# Side-chain preferences of a minibinder against a DUF971 domain

A leucine on one of the target's β-strands lies at the heart of this binding site, where side chains from several binder strands converge. The target is a DUF971 domain-containing protein from the Terrabacteria group, and its partner is an 82-residue minibinder. All structures and outcomes described here come from computational prediction and assessment of the interface, not from measurement.

Target sequence: MTQDPIPRNITVDRPNQLLVIEWEDGAYCEYPLPGIRYICPCAECRGGHEHMGKPIPPEDLFKTPPPGVSTELVDVKLVGNYGIQFFWADGHNAGLYTWKMLRPLCPKKRSK

Starting binder: SNSLQVYVDADPNGMAMLAIMVNGPDTRTFDMRRIPASEALAIYEREKPEIERVARLEGWTFRVEEYEHGGNTVFIADARER

Predicted complex (target, then binder):
């Protein structure tokens, strides 16, 4: 907790396909929802085994999952004080995205 | 679909994460802060009856939850469109 980043504001913007997080440290980060789906940390989605036990390459945030994988969110839920779970329109919901995972992947930083 | 929620995750050391969530047709927003648990719970107790009132007036479902998670206590008051 003492070293873990915490969001101050999270906005899921469905028309623009963005997850927007303003972090407590002042960083302002716009995460593309297709990329969020692409980097899902659950065991099934990590079928690219090169990601097991490794940091997610930042460039993967700008990739799109294959046809047939939904990038439309139907719900999001907080998990404890350390993460967020996304519920996708195709029924996928197994990924837990921690603040520790999301903060380093920030594609665009704003003033602190 | 629309929803409104107050979420508190209170740790045993007297701090909490407070989140207020508003979901509209196009966006869902979480406004979050780390504050003393006593302050977070005061806000939660103030907002809970207002959320319940909104649910009653709108014909939405209203639920409250309290449970342990990872050594912390989680409090939720949630109103959402059916």

In the starting model, binder strand 3 pairs with the target backbone at Arg8, Ile10 and Val12. Strands 1 and 2 cover the central leucine, target Leu78, and the adjoining Gly80–Asn81 loop. Each variant makes one edit to the current lead, initially the starting binder, and is compared with it.

## 1. Variant p.Asn72Lys

Binder Asn72, on strand 5, only grazes target Asn81. Swapping in lysine is predicted to leave a much weaker binder. The variant cannot be placed confidently on the target, and so slight an original contact does not explain the loss.

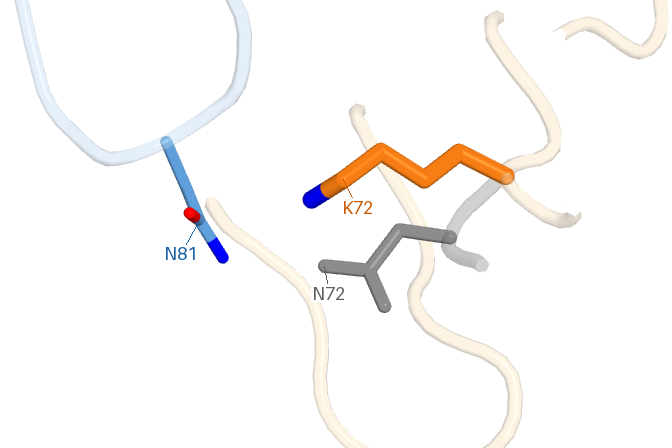
The p.Asn72Lys edit beside target Asn81, with the old side chain in gray, the new one in orange and the target in blue. In every panel, a dashed line is a polar contact in that particular model; a bond that most other predictions lack is treated as absent in the text.

## 2. Variant p.Tyr7Ile

Binder Tyr7, on strand 1, rests against target Leu78 and Gly80 and hydrogen-bonds to the Gly80 backbone. As far as predicted binding goes, isoleucine is highly detrimental. No reliable complex emerges, perhaps because the shorter, branched side chain has neither tyrosine's reach nor its hydroxyl.

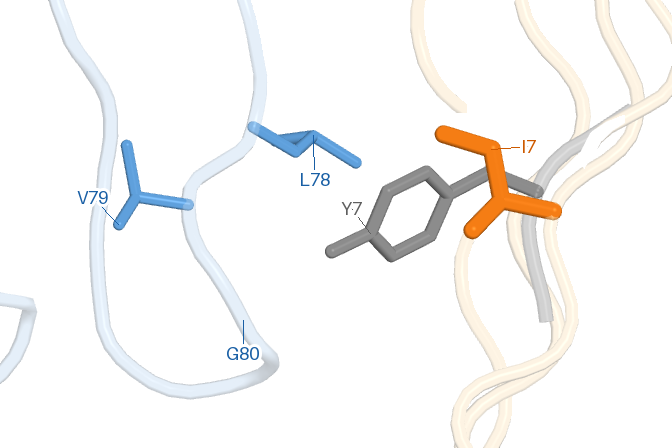
The p.Tyr7Ile edit with target Leu78, Val79 and Gly80.

## 3. Variant p.Phe30Ile

Binder Phe30, on strand 3, makes backbone hydrogen bonds to target Asn9 and Ile10, while its ring meets Ile10, Val76, Leu78 and Ile84. Isoleucine greatly strengthens modelled binding, and this variant becomes the current lead.

Ile30 retains the backbone pairing with Ile10 and packs against Ile10 and Leu78. Binder Met32 now reaches target Leu78 and Trp99, and binder Arg34 bonds to the target Asp4 backbone, although binder Thr27 and Arg28 give up contacts. The smaller hydrophobic residue may let the strand settle more favorably.

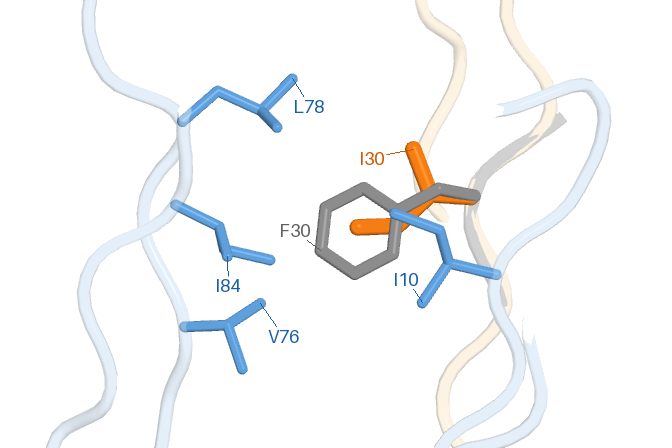
The p.Phe30Ile edit among target Ile10, Val76, Leu78 and Ile84.

## 4. Variant p.Ile30Thr

Binder Ile30 lies against target Ile10 and Leu78. If the binder acquires threonine here, the complex is expected to be much less stable. Thr30 preserves the strand pairing but loses the side-chain packing, and binder Arg34 loses its salt bridge to target Glu24. Since both residues are β-branched, threonine's smaller size and polar hydroxyl are the likely liabilities in this nonpolar patch.

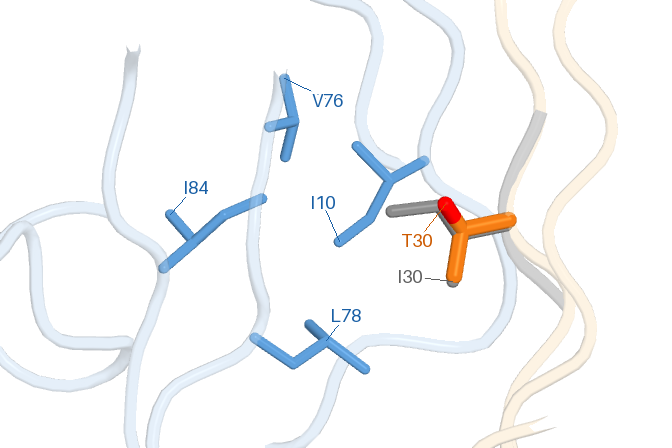
The p.Ile30Thr edit among target Ile10, Val76, Leu78 and Ile84.

## 5. Variant p.His69Glu

Binder His69, on strand 4, both packs against and hydrogen-bonds to target Tyr82. Glutamate in this part of the interface disfavors predicted binding. It makes only marginal contact with Tyr82, suggesting that a flexible carboxylate cannot replace a ring that offers both a flat surface and a bonding partner.

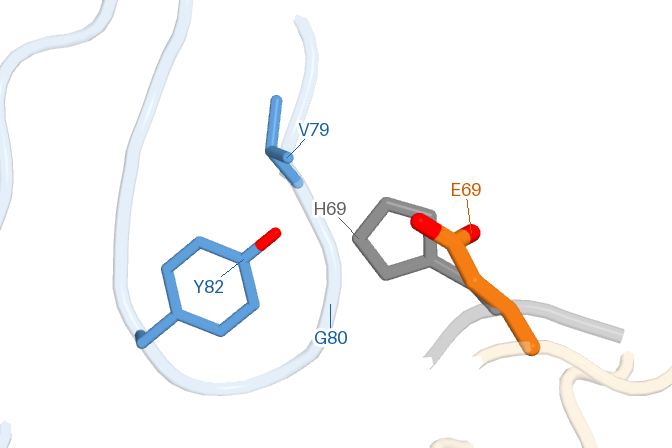
The p.His69Glu edit near target Val79, Gly80 and Tyr82.

## 6. Variant p.Met32Gln

Binder Met32, on strand 3, pairs with the target Arg8 backbone and contacts Pro7, Arg8, Leu78 and Trp99. For p.Met32Gln, computed binding is much lower, and no dependable arrangement of the complex is found. Glutamine is about as long as methionine, so its polar amide probably suits these largely hydrophobic surroundings poorly.

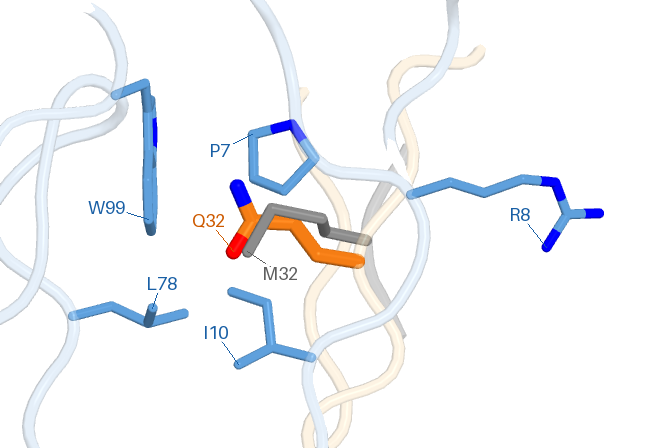
The p.Met32Gln edit with target Pro7, Arg8, Ile10, Leu78 and Trp99.

## 7. Variant p.Asp26Glu

Binder Asp26, in the loop before strand 3, shares a backbone hydrogen bond with target Arg14 and leans on Pro15. Swapping in glutamate is predicted to leave about as good a binder, and the edit is not retained. Both contacts persist, while binder Met21 shifts from target Leu78 to Val76. A main-chain bond presumably depends little on side-chain length.

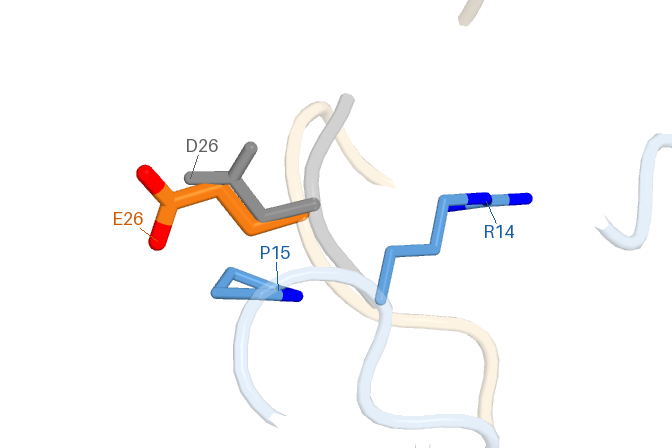
The p.Asp26Glu edit beside target Arg14 and Pro15.

## 8. Variant p.Tyr7His

In the current lead, binder Tyr7 touches target Leu78 and bonds to the Gly80 backbone. For modelled binding, histidine is detrimental. His7 keeps the Leu78 contact but loses the hydrogen bond, and binder Asp9 parts from Gly80. Together with the isoleucine result, this suggests that an aromatic ring does part of the job and tyrosine's hydroxyl adds to it.

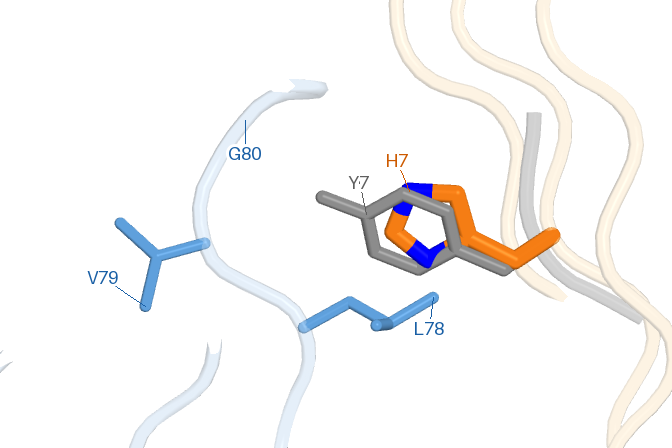
The p.Tyr7His edit with target Leu78, Val79 and Gly80.

## 9. Variant p.Asp9Tyr

Binder Asp9, on strand 1, sits against target Gly80 and Asn81. Tyrosine leaves predicted binding essentially unchanged, and the current lead keeps aspartate. Tyr9 covers the same loop residues, although binder Met21 and Met32 lose contact with target Leu78. A negative charge appears unnecessary here.

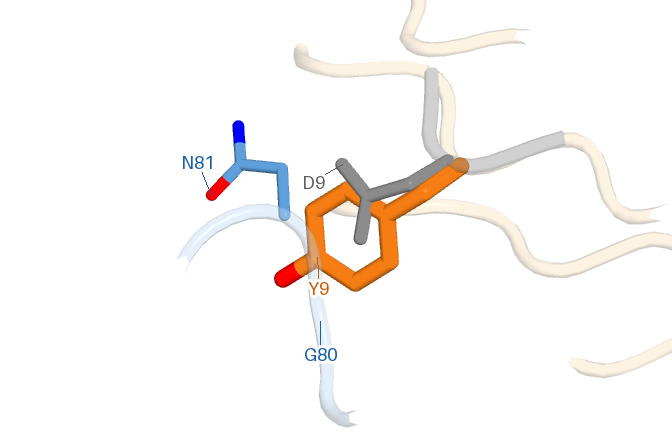
The p.Asp9Tyr edit beside target Gly80 and Asn81.

## 10. Variant p.Ala19Trp

Binder Ala19, on strand 2, scarcely reaches target Leu78. With tryptophan in its place, the complex is expected to be far less stable. Trp19 does pack against Leu78, but binder Tyr7 loses both that leucine and its bond to target Gly80. The bulky indole seems to gain its contact by displacing a more valuable neighbor.

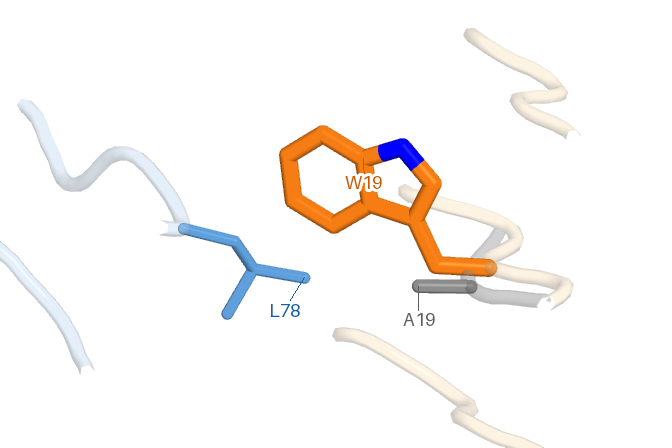
The p.Ala19Trp edit beside target Leu78.

## 11. Variant p.Asp9Asn

Binder Asp9 contacts the target's Gly80–Asn81 loop. Asparagine at this position strongly disfavors computed binding. Asn9 only skims the loop, binder Met32 leaves target Leu78, and binder Arg34 loses its polar contacts. Because uncharged tyrosine is tolerated, lost packing is a likelier cause than lost charge, though the contacts do not explain why so similar a residue packs differently.

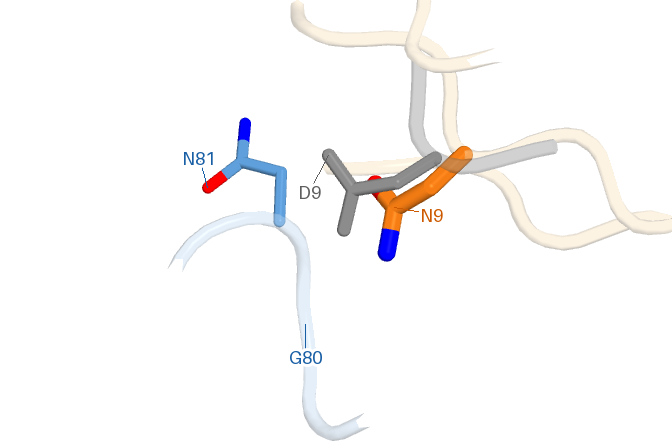
The p.Asp9Asn edit beside target Gly80 and Asn81.

## 12. Variant p.Met17Asn

Binder Met17, on strand 2, rests on target Asn81. With asparagine, predicted binding is much lower. Asn17 hardly meets Asn81, and binder Asp9 loses its packing against the same loop. A short polar side chain may be unable to support this edge of the interface.

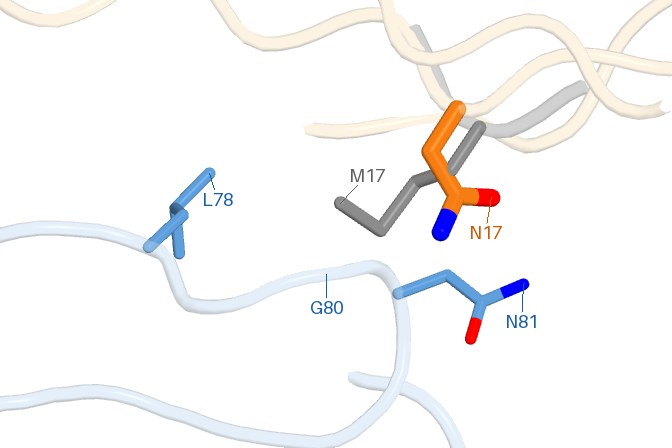
The p.Met17Asn edit with target Leu78, Gly80 and Asn81.

## 13. Variant p.Met17Gln

Here glutamine replaces binder Met17 at its contact with target Asn81. The swap is predicted to leave a much weaker binder. Gln17 merely brushes target Ile6 and Asn81, and binder Met32 loses packing against target Arg8 and Leu78. Similar length appears insufficient without methionine's nonpolar character.

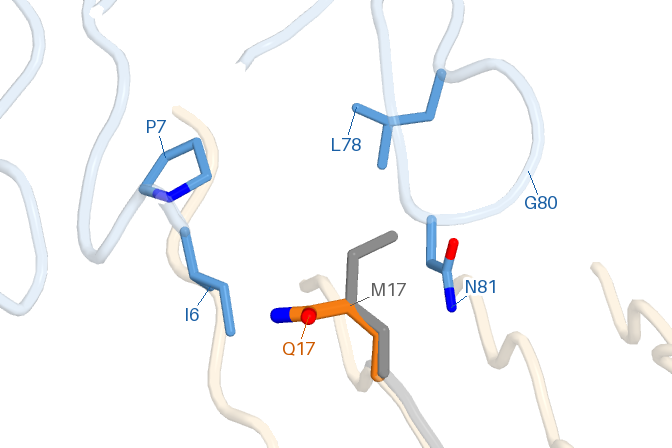
The p.Met17Gln edit with target Ile6, Pro7, Leu78, Gly80 and Asn81.

## 14. Variant p.Ala19Ile

Binder Ala19 has only a glancing contact with target Leu78. As far as computed binding goes, isoleucine is strongly detrimental. Like tryptophan, it engages Leu78 while binder Tyr7 loses its hold on Leu78 and Gly80, and binder Asp9 leaves Gly80. Even moderate bulk apparently crowds this position.

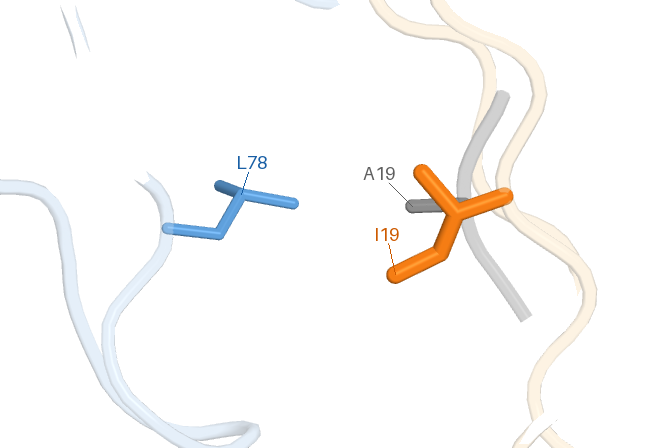
The p.Ala19Ile edit beside target Leu78.

## 15. Variant p.Met17Phe

This edit puts an aromatic ring where binder Met17 meets target Asn81. It greatly weakens modelled binding. Phe17 packs against target Ile6 and Asn81, but binder Tyr7 loses target Leu78 and binder Asp9 loses the loop. Hydrophobicity alone seems inadequate, and methionine's slim, flexible shape probably matters too.

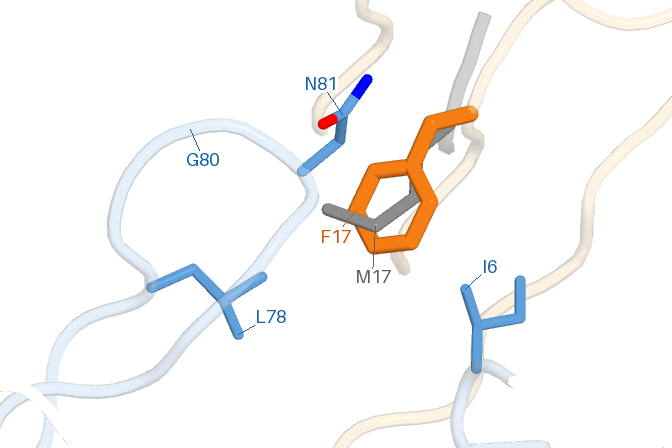
The p.Met17Phe edit with target Ile6, Leu78, Gly80 and Asn81.

## 16. Variant p.Arg34Gln

Binder Arg34, on strand 3, forms a salt bridge with target Glu24, touches Ile6 and bonds to the Asp4 backbone. If the binder acquires glutamine, the complex is expected to be about as stable as before, and the edit is not carried forward. Gln34 retains only faint contact with Ile6 and Glu24. The arginine's interactions may contribute little, as is common where water competes for polar groups.

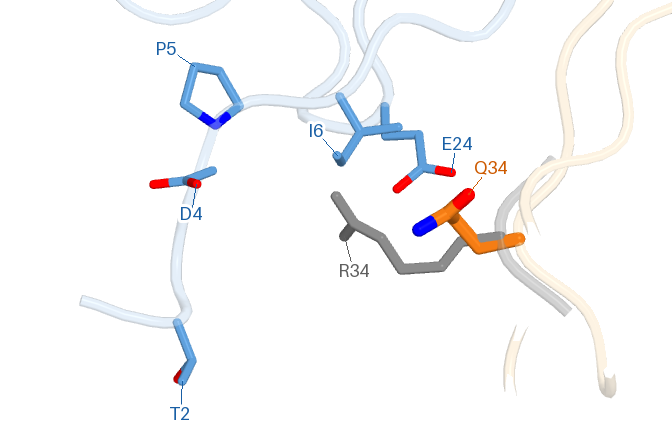
The p.Arg34Gln edit with target Thr2, Asp4, Pro5, Ile6 and Glu24.

## 17. Variant p.Arg28Leu

Binder Arg28, on strand 3, pairs with the target Val12 backbone, forms a salt bridge with Asp75 and contacts Val76. For p.Arg28Leu, predicted binding is higher, and this variant becomes the current lead.

Leu28 keeps the backbone pairing and packs against Val12, Asp75 and Val76. New hydrogen bonds link binder Asn23, Pro25 and Ile30 to target Val74, Arg14 and Asn9, respectively. A compact hydrophobic residue between the valines probably outweighs the lost salt bridge, particularly as binder Arg80 still pairs with Asp75.

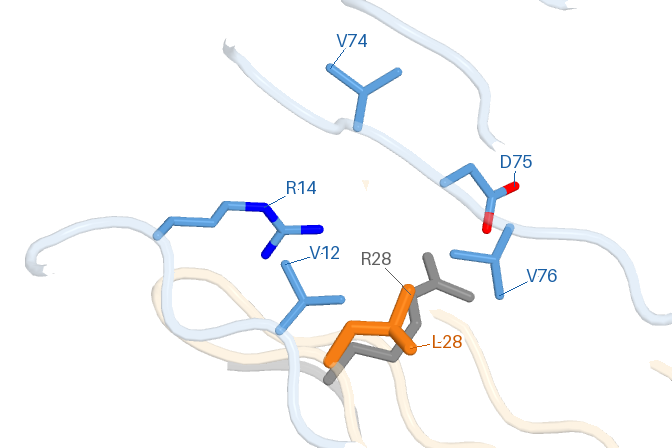
The p.Arg28Leu edit with target Val12, Arg14, Val74, Asp75 and Val76.

## The final design and the target's preferences

The best design overall carries p.Phe30Ile and p.Arg28Leu. Its interface is modelled with confidence, and its predicted binding is far better than that of the starting binder.

Final binder: SNSLQVYVDADPNGMAMLAIMVNGPDTLTIDMRRIPASEALAIYEREKPEIERVARLEGWTFRVEEYEHGGNTVFIADARER

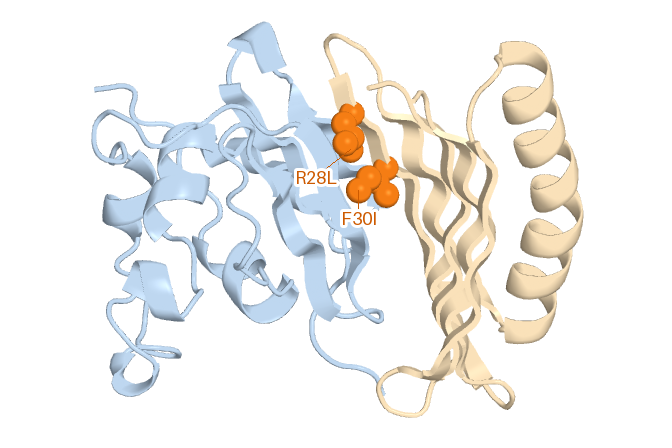
The final complex, with the target in pale blue, the binder in pale orange and the side chains changed by p.Arg28Leu and p.Phe30Ile as orange spheres.

The predictions favor a binder strand that pairs with the target backbone from Arg8 to Val12 and presents medium-sized hydrophobic side chains. Binder Leu28 meets target Val12 and Val76, binder Ile30 meets Ile10 and Leu78, and binder Met32 reaches Pro7, Leu78 and Trp99. Along the target segment from Leu78 to Tyr82, the preferred binder residues are a hydrogen-bonding tyrosine at position 7, a flexible methionine at 17, a small alanine at 19 and histidine at 69. Position 9 appears to need contact with the loop, which either aspartate or tyrosine supplies.

The models tolerate glutamate at binder position 26 and glutamine at 34. They disfavor the polar replacements tried at 17, 30 and 32, phenylalanine at 17 or 30, asparagine at 9 and lysine at 72. They also disfavor added bulk at 19, where a new contact with target Leu78 comes at the expense of those made by binder Tyr7.